This talk is about a target called RNA ligase, from the Terrabacteria group; the sequence shown may be just one domain of it.

Target: MRKIPTLFRRDPENLRRVTREVHPECQWVLDGQGVATRKYDGTCVRLDESGTWWARREVKAGKDAPDGFEAVQTDPETGKTVGWEPVGQSSFAAFFDEALDGLFGAAPGTYELCGPKVNGDPEKLGAHRLVPHATAQEFAGVPRDFDGLMAWLLAHPEFEGVVWHHRDGRMAKLKHRDAVAST

Binder, starting design: DEPDRMLGEDLENLEELVEQRYISGETSEETRRDARARLEEYGSQVTSPDQQERWEDIEDLIEEFID

Computed backbone of the complex, before any changes:
């Protein structure tokens, strides 16, 4: 699982802003490819087919992996390894346990753990919840040009942002706060 | 809580800038100095283990500019 690039390049003159320059790896969004979905701002957890819950974890190049860590991919540019650790040893364990009490019959897959103690609850849920990525809200009418996207995001302050999913697995994102700062 | 969230967002954006420059080969001494100066400005504000880890990740990435 790789870090999702931001659709427009980060502005060195003001790090809260993006520029009009498209990130080279994200031109396919401007070309009309990929499906737009709602971005949720939390932390990623996974239910495997054996019923075990995992929390996403990153391990720096040259550092020891935590106990029980299952590596998925190492980024060749940074040497950073992303993978999974048992959720019970993660810093989110107590918040996860709360969210799990409200979830019945969960299917294997990835979820976003959101709530009051996770990133300040930007989704404004008021309680810890698990949101399945498989059922993430799709957006049908999101513009794909800079000015259209900025206006669209500003008009929807309830959304953390957009994630585009290419058929081949590539992704791109743009956050509401990027729009606020860049306009 | 709000200042802590804003610091996390600022560190994430700095990491994006540093990665963007590293990938594109913008690794001059001046660029390294700029990145290090920005990172140092956040150092005294870091209060959580997750933010400390990200701060150190960014520092490690900047050090790779030298090599």
């Amino acid at each position: 699982m790789r870090k999702i690039p931001t659709l427009f390049r980060r502005d060195p003159e003001n790090l809260r802003r993006v520029t009009r320059e498209v990130h080279p790896e994200c031109q396919w969004v401007l070309d009309g490819q990929g499906v737009a979905t709602r971005k949720y701002d939390g932390t990623c957890v996974r239910l495997d087919e054996s019923g075990t819950w995992w929390a996403r974890r990153e391990v720096k190049a040259g550092k020891d992996a935590p106990d029980g860590f299952e590596a998925v991919q190492t980024d060749p540019e940074t040497g950073k390894t992303v993978g999974w650790e048992p959720v019970g040893q993660s810093s989110f364990a107590a918040f996860f346990d709360e969210a799990l009490d409200g979830l019945f019959g969960a299917a294997p897959g990835t979820y976003e753990l959101c709530g009051p103690k996770v990133n300040g609850d930007p989704e404004k849920l008021g309680a810890h919840r698990l949101v399945p990525h498989a059922t993430a809200q799709e957006f049908a009418g999101v513009p794909r040009d800079f000015d259209g996207l900025m206006a669209w995001l500003l008009a929807h302050p309830e959304f953390e942002g957009v994630v585009w999913h290419h058929r081949d697995g590539r992704m791109a994102k743009l956050k509401h706060r990027d729009a606020v700062a860049s306009t | 809580d709000e200042p802590d969230r804003m610091l996390g967002e600022d560190l994430e954006n700095l990491e994006e800038l540093v990665e963007q420059r590293y990938i594109s080969g913008e690794t001059s001494e001046e660029t390294r100095r700029d990145a290090r100066a920005r990172l140092e400005e956040y150092g005294s504000q870091v209060t959580s283990p997750d933010q400390q880890e990200r701060w150190e990740d960014i520092e490690d990435l900047i050090e790779e500019f030298i090599d």

Every effect I describe comes from a structure prediction model's score of the interface, and none of it has been confirmed by experiment.

So here's the deal with the E9K + E12L + E56Q + D60E variant: it was predicted to bind the target much worse than the parent, which at this point was the starting design. In the parent, Glu9 and Glu12 on helix 1 formed salt bridges with the target's Arg177, and Glu12 also reached Lys173 and Lys175. On helix 3, Glu56 and Asp60 both paired with the target's Lys60. The model gave no trustworthy placement for the variant, so its new contacts can't be read. A likely reason is charge: E9K put a positive residue where the target is already positive, and E12L and E56Q removed negative ones. D60E kept its charge, and its own share is unknown. The parent stayed as it was.

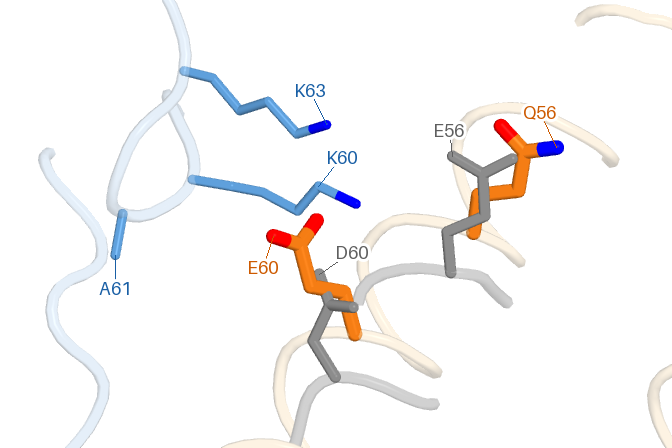
D60E + E56Q laid onto the earlier design's pose near the target's Lys60, Ala61 and Lys63, with old side chains in gray, new ones in orange and target residues in blue. Throughout, dashed lines are the polar contacts of just the one model drawn; some don't hold up in repeat predictions, and the text doesn't count them.

E16R + I23Q, compared with the parent, was predicted to reduce affinity for the target, and by a lot. Glu16, in the middle of helix 1, had hydrogen-bonded to the target's Thr6 and formed salt bridges with Arg10 and Lys173. Ile23, near the end of that helix, had no steady contact to lose. Again the modelled pose wasn't reliable. The arginine at 16 probably did harm by facing Arg10 and Lys173 with a like charge, though the pair was only tested together. Neither mutation was kept.

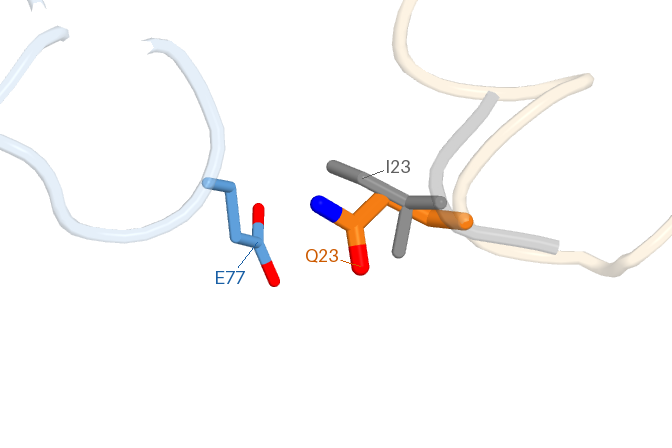
I23Q laid onto the earlier design's pose, with the target's Glu77 drawn.

With E16P + S24L in place, predicted binding fell sharply. This was position 16 again, now losing its acid to a proline, while Ser24 had only brushed the target's Arg9. The model couldn't settle on a pose here either. Proline is a poor fit in the middle of a helix, and it can't replace the lost negative charge, so I'd suspect that mutation more than S24L, but nothing separates the two. The starting design was still the parent.

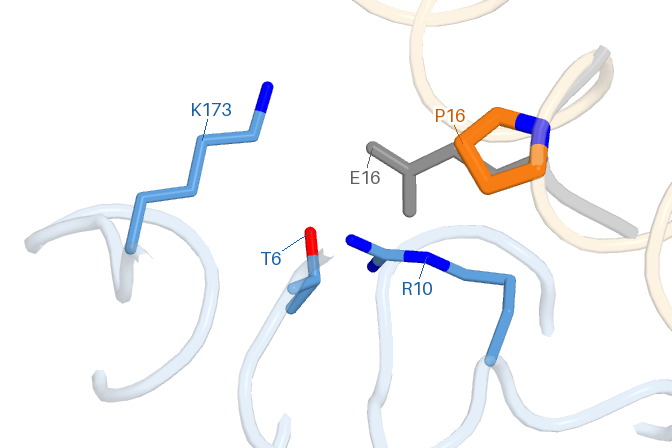
E16P laid onto the earlier design's pose, with the target's Thr6, Arg10 and Lys173 drawn.

So here's the deal with the E9D + S24A variant: it was predicted to bind the target about as well as the parent. Asp9 kept the salt bridge with the target's Arg177, still rested against it, and added one with Lys175. Ala24 lost the faint touch on Arg9. Nearby, Asn13 gained a hydrogen bond to Lys175, while Glu12 let go of Arg177. The level result fits the fact that aspartate carries the same charge as glutamate, and this spot seems to need that charge. With no clear gain, the variant wasn't carried forward.

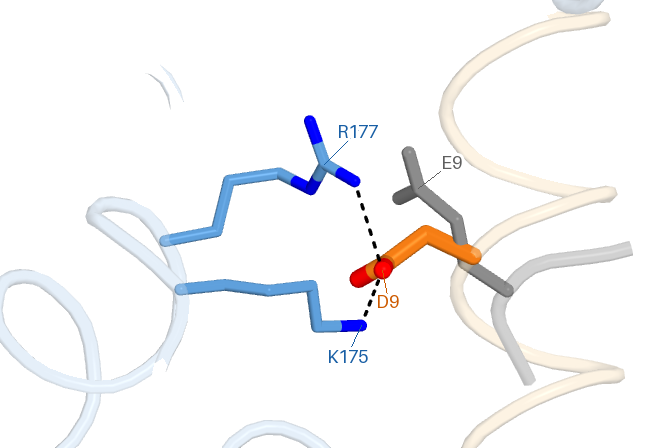
E9D beside the target's Lys175 and Arg177.

D10Q + L14K + E15N + E53L, compared with the parent, was predicted to reduce affinity for the target severely. In the parent, Asp10 paired with the target's Arg16, Glu15 paired with Lys3, and Leu14 sat against Leu15, all from helix 1. Glu53 on helix 3 only grazed Glu58 and Lys60. No dependable pose came back. Three acids were gone at once, and a lysine had taken the place of a greasy side chain, so lost charge pairing is the plausible reason, with no way to divide the blame. The parent didn't change.

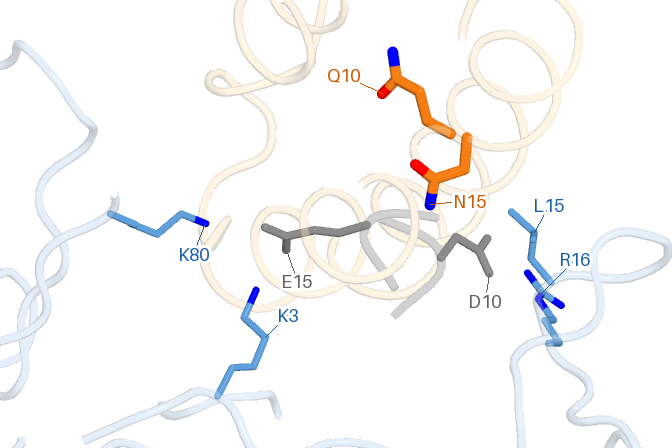
D10Q + E15N laid onto the earlier design's pose, with the target's Lys3, Leu15, Arg16 and Lys80 drawn.

With E15P + I23L in place, predicted binding dropped steeply. Glu15 had held a salt bridge with the target's Lys3; Ile23 had no steady partner, and leucine is a close relative of it. The pose was too uncertain to read. Proline both removes the charge and disturbs a helix, so E15P is the likelier culprit, although the two were never split. Both mutations were dropped.

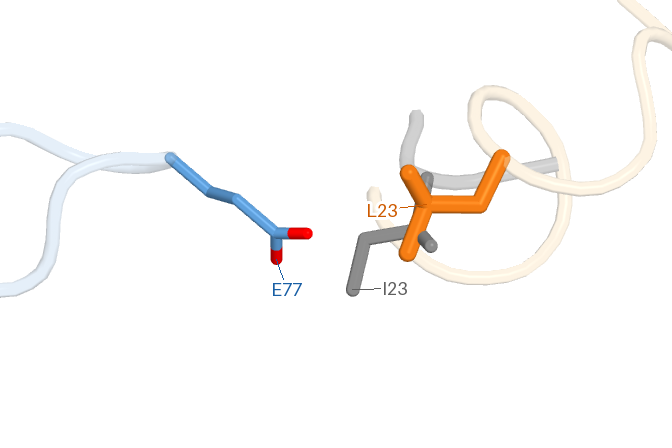
I23L laid onto the earlier design's pose, with the target's Glu77 drawn.

So here's the deal with the E9R + D57V variant: it was predicted to bind the target far worse. Glu9 had paired with the target's Arg177. Asp57, on helix 3, had paired with Lys80 while sitting uncomfortably close to Glu58. The model offered no firm pose. Arginine at 9 would face Arg177 with a matching charge, much as the lysine did earlier, and valine can't pair with Lys80, so lost charge pairing is a fair guess for both. The starting design remained the parent.

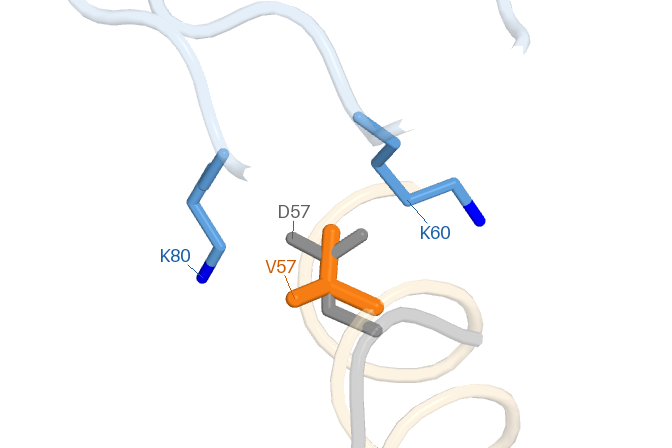
D57V laid onto the earlier design's pose, with the target's Lys60 and Lys80 drawn.

I23A + E26D + E53D + L61R, compared with the parent, was predicted to enhance affinity for the target. Asp53 settled against the target's Lys60 and formed a salt bridge with it, where Glu53 had only grazed it. Arg61, also on helix 3, lightly touched Glu77, which Leu61 hadn't done. Ala23 made no steady contact, and Asp26, in the loop after helix 1, lost a faint touch on Arg9. Glu9 picked up Lys175 while Glu12 gave up Arg177. The new charge pair at 53 is the most visible reason, but the four came as a set. All four mutations went into the new parent.

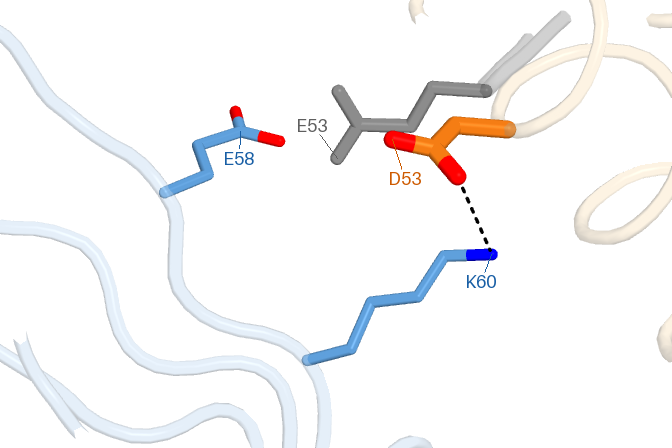
E53D beside the target's Glu58 and Lys60.

With R5L + E64K in place, predicted binding stayed level. Arg5, near the start of helix 1, had sat close to the target's Arg177, like charge against like; Leu5 made no steady contact. On helix 3, residue 64 merely skimmed Glu77 before and after. Glu16 lost its packing against Arg10. Relief at position 5 may have been offset elsewhere, but the contacts don't settle it. The parent was unchanged.

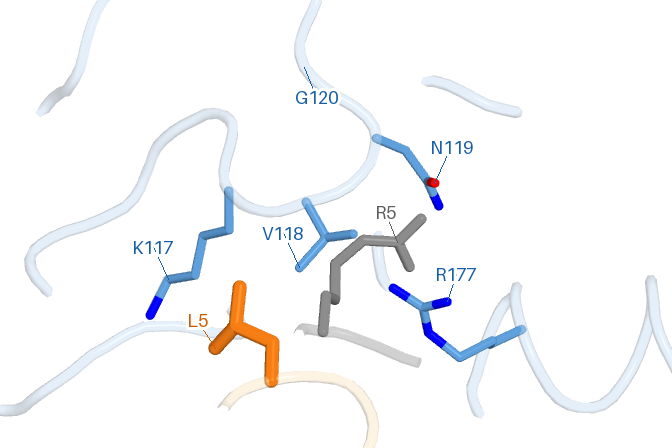
R5L near the target's Lys117, Val118, Asn119, Gly120 and Arg177.

So here's the deal with the N13L + R38K variant: it was predicted to bind the target much worse. Asn13, on helix 1, had hydrogen-bonded to the target's Arg10 and to the backbone of Leu15. Leu13 could only rest against Leu15 and Arg16. Arg38, on helix 2, had hydrogen-bonded to the backbone of Pro12, and Lys38 just touched Leu15 lightly. Glu12 regained Arg177, but Glu9 lost Lys175. The likely reason is the hydrogen bonds lost at both positions. Neither mutation was adopted.

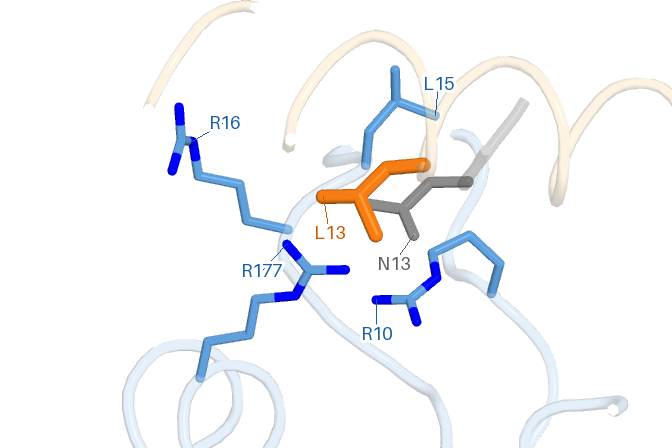
N13L near the target's Arg10, Leu15, Arg16 and Arg177.

E2R + N13L + E15A + L17M, compared with the parent, was predicted to preserve affinity for the target. That's puzzling, because Leu13 and Met17 made no steady contact, Ala15 only grazed Leu15, and position 2 had no contact before or after. The parent's Asn13 hydrogen bonds, its Glu15 salt bridge with Lys3 and its Leu17 packing against Pro12 and Leu15 were all gone. But the binder had also been placed differently on the target, so position-by-position comparison doesn't mean much, and the listed contacts don't explain the result. The parent stood.

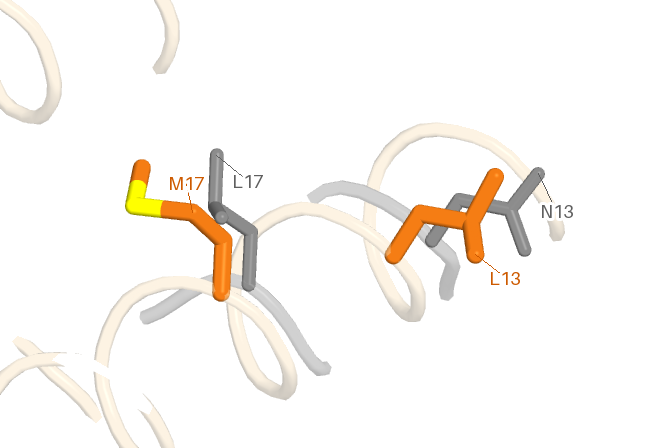
N13L + L17M with the old binder laid onto the new pose, where no target residue is close enough to be drawn.

With N13L + E15A in place, predicted binding fell. Here two of those same mutations were tried without the others. Leu13 rested against the target's Arg10, Leu15 and Arg16 but made no hydrogen bonds, and Ala15 lost Lys3 altogether. Glu9 also lost Lys175, Glu12 lost Lys173 and Lys175, and Arg61 ended up near Lys3, positive against positive. The drop fits a loss of polar and charged pairing that greasy contact didn't make up for. Both mutations were left behind.

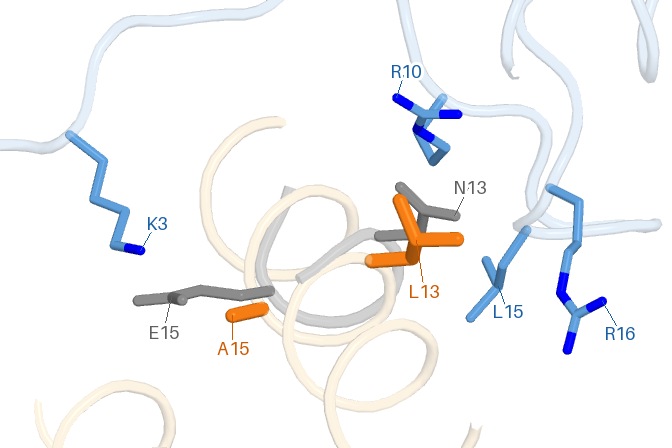
N13L + E15A near the target's Lys3, Arg10, Leu15 and Arg16.

So here's the deal with the L14T + E56Q variant: it was predicted to bind the target far worse. Leu14 had packed against the target's Leu15, and the smaller, more polar Thr14 only grazed it. Gln56 lost the salt bridge that Glu56 had made with Lys60. Met6 and Arg38 did gain packing, against Arg16 and Leu15 respectively, without rescuing the score. One greasy contact and one charge pair were weakened together, which is a reasonable explanation but not a division of blame. The parent held.

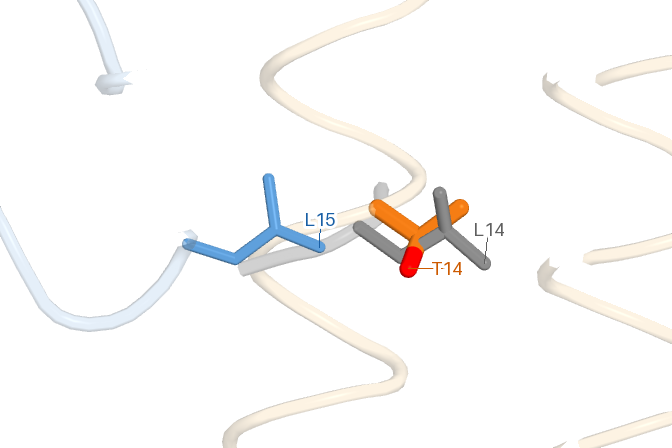
L14T with the old binder laid onto the new pose, and the target's Leu15 drawn.

N13Q + L14K + L17M + D57E, compared with the parent, was predicted to reduce affinity for the target drastically. The first three sit on helix 1, where Asn13 bonded to the target's Arg10 and Leu15 backbone, and where Leu14 and Leu17 covered Leu15, with Leu17 also against Pro12. Asp57 on helix 3 paired with Lys60 and Lys80. The pose was too unsure to interpret. Putting a charged lysine against Leu15 is a likely problem, but the other three can't be cleared or convicted. Nothing was carried over.

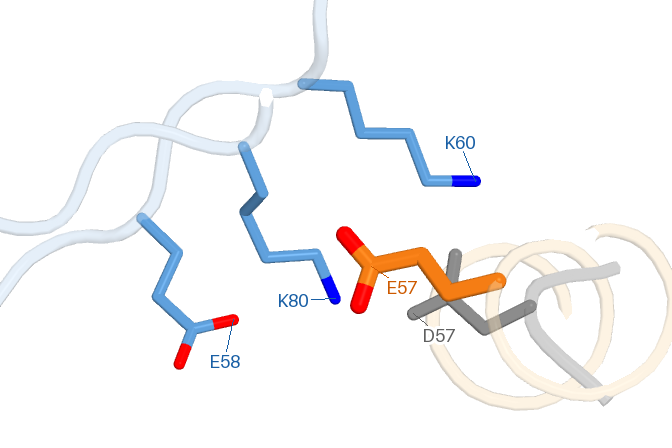
D57E laid onto the earlier design's pose, with the target's Glu58, Lys60 and Lys80 drawn.

With M6E + S24A in place, predicted binding rose. Met6, near the start of helix 1, had only skimmed the target's Arg16; Glu6 formed a salt bridge with Arg177. Ala24 again lost its slight touch on Arg9. Next door, Arg5 gained a salt bridge with Glu160 and a hydrogen bond to the backbone of Asn119, while Glu16 lost its packing against Arg10. A new negative charge facing Arg177 is the likely reason, though S24A came along with it. Both mutations joined the parent.

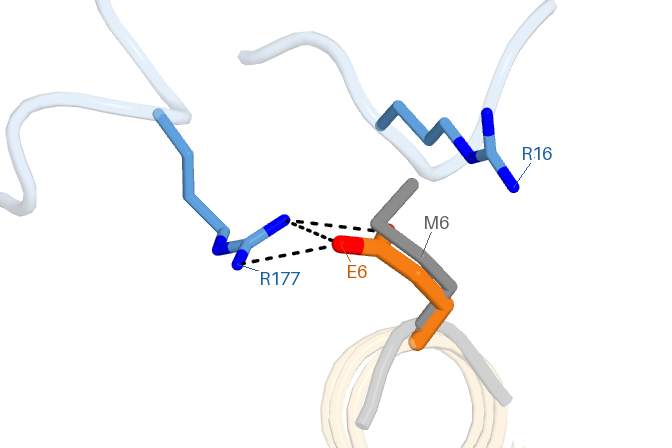
M6E beside the target's Arg16 and Arg177.

So here's the deal with the Y22K + D60K variant: it was predicted to bind the target better. Neither Tyr22 nor Asp60 had a steady contact in this parent. Lys22, late in helix 1, formed a salt bridge with the target's Glu77. Lys60, on helix 3, hydrogen-bonded to the backbone of Thr78 and rested against that residue. Asp57 also came to rest against Thr78, and Asp53 gained a salt bridge with Lys80 despite drifting close to Glu58. Positive side chains suit this side of the site, probably because Glu77 is negative. Both lysines were kept in the new parent.

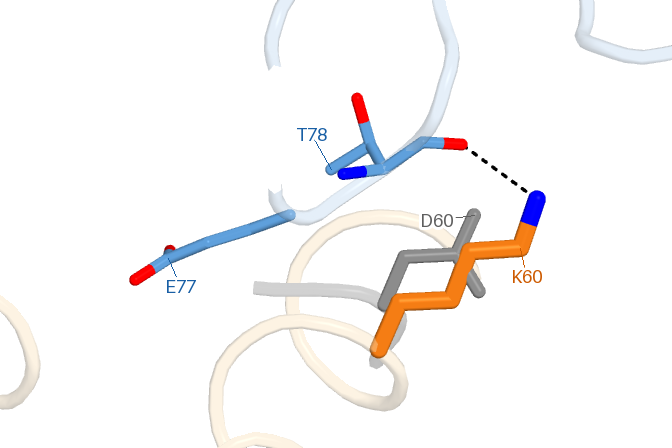
D60K beside the target's Glu77 and Thr78.

E19D + R38I, compared with the parent, was predicted to reduce affinity for the target, again by a large margin. Glu19 had paired with the target's Lys3, and the shorter Asp19 only grazed it. Ile38 brushed Pro12 and Leu15 but lost Arg38's hydrogen bond to the Pro12 backbone. Arg5 also lost its salt bridge with Asp41. There were gains, with Glu6 reaching Arg16, Leu17 packing against Arg10 and Gln20 bonding to the backbone of Phe8, yet they didn't compensate. Isoleucine can't form that side-chain hydrogen bond, which probably contributed. The parent was left alone.

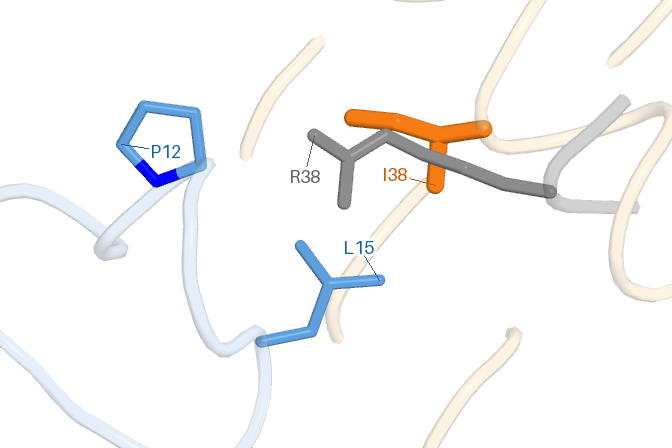
R38I near the target's Pro12 and Leu15.

That left the parent from the Y22K + D60K step as the overall best, predicted to bind far better than the starting design. It carried I23A, E26D, E53D, L61R, M6E, S24A, Y22K and D60K.

Final design: DEPDRELGEDLENLEELVEQRKAAGDTSEETRRDARARLEEYGSQVTSPDQQDRWEDIEKRIEEFID

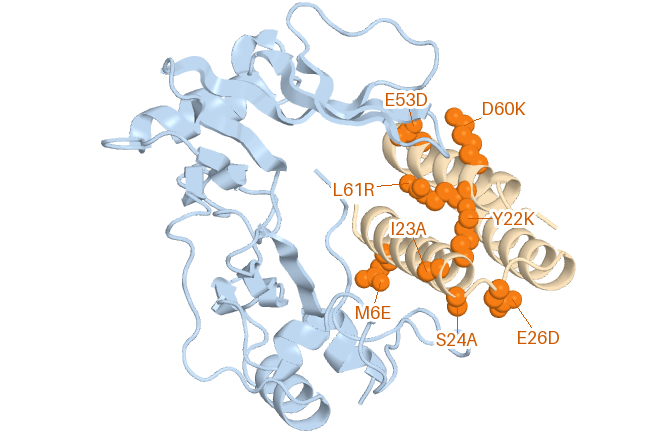
The whole final complex, with the target in pale blue, the binder in pale orange and the side chains that differ from the start shown as orange spheres.

So what does this target want from a binder? The predictions favor matching two kinds of surface.

Helix 1 faces a strongly positive stretch: Lys3, Arg10, Arg16, Lys173, Lys175 and Arg177. It calls for acids at 6, 9, 10, 12, 15, 16 and 19. Position 9 has the clearest pattern, since aspartate held the level while both variants with a positive residue there fell badly. At 15, losing the acid usually hurt, but one repositioned variant held level, so that lesson is softer.

Among those acids, Leu14 and Leu17 cover Leu15, with Leu17 also reaching Pro12. The predictions favor keeping 14 greasy; the case at 17 is less certain. Asparagine at 13 and arginine at 38 look valuable for their hydrogen bonds. Replacements at 38 came with large losses both times, always alongside another mutation.

Helix 3 needs both charges. Acids at 53, 56 and 57 meet Lys60 and Lys80, while Lys60 and Arg61 of the binder, helped by Lys22 from helix 1, meet Asp75, Glu77 and Thr78.

What to avoid, then, is positive charge facing the target's lysines and arginines, proline within helix 1, and swapping hydrogen-bonding side chains for greasy ones. Most of these mutations were tested in groups, so treat the single-position lessons as good bets, not settled facts.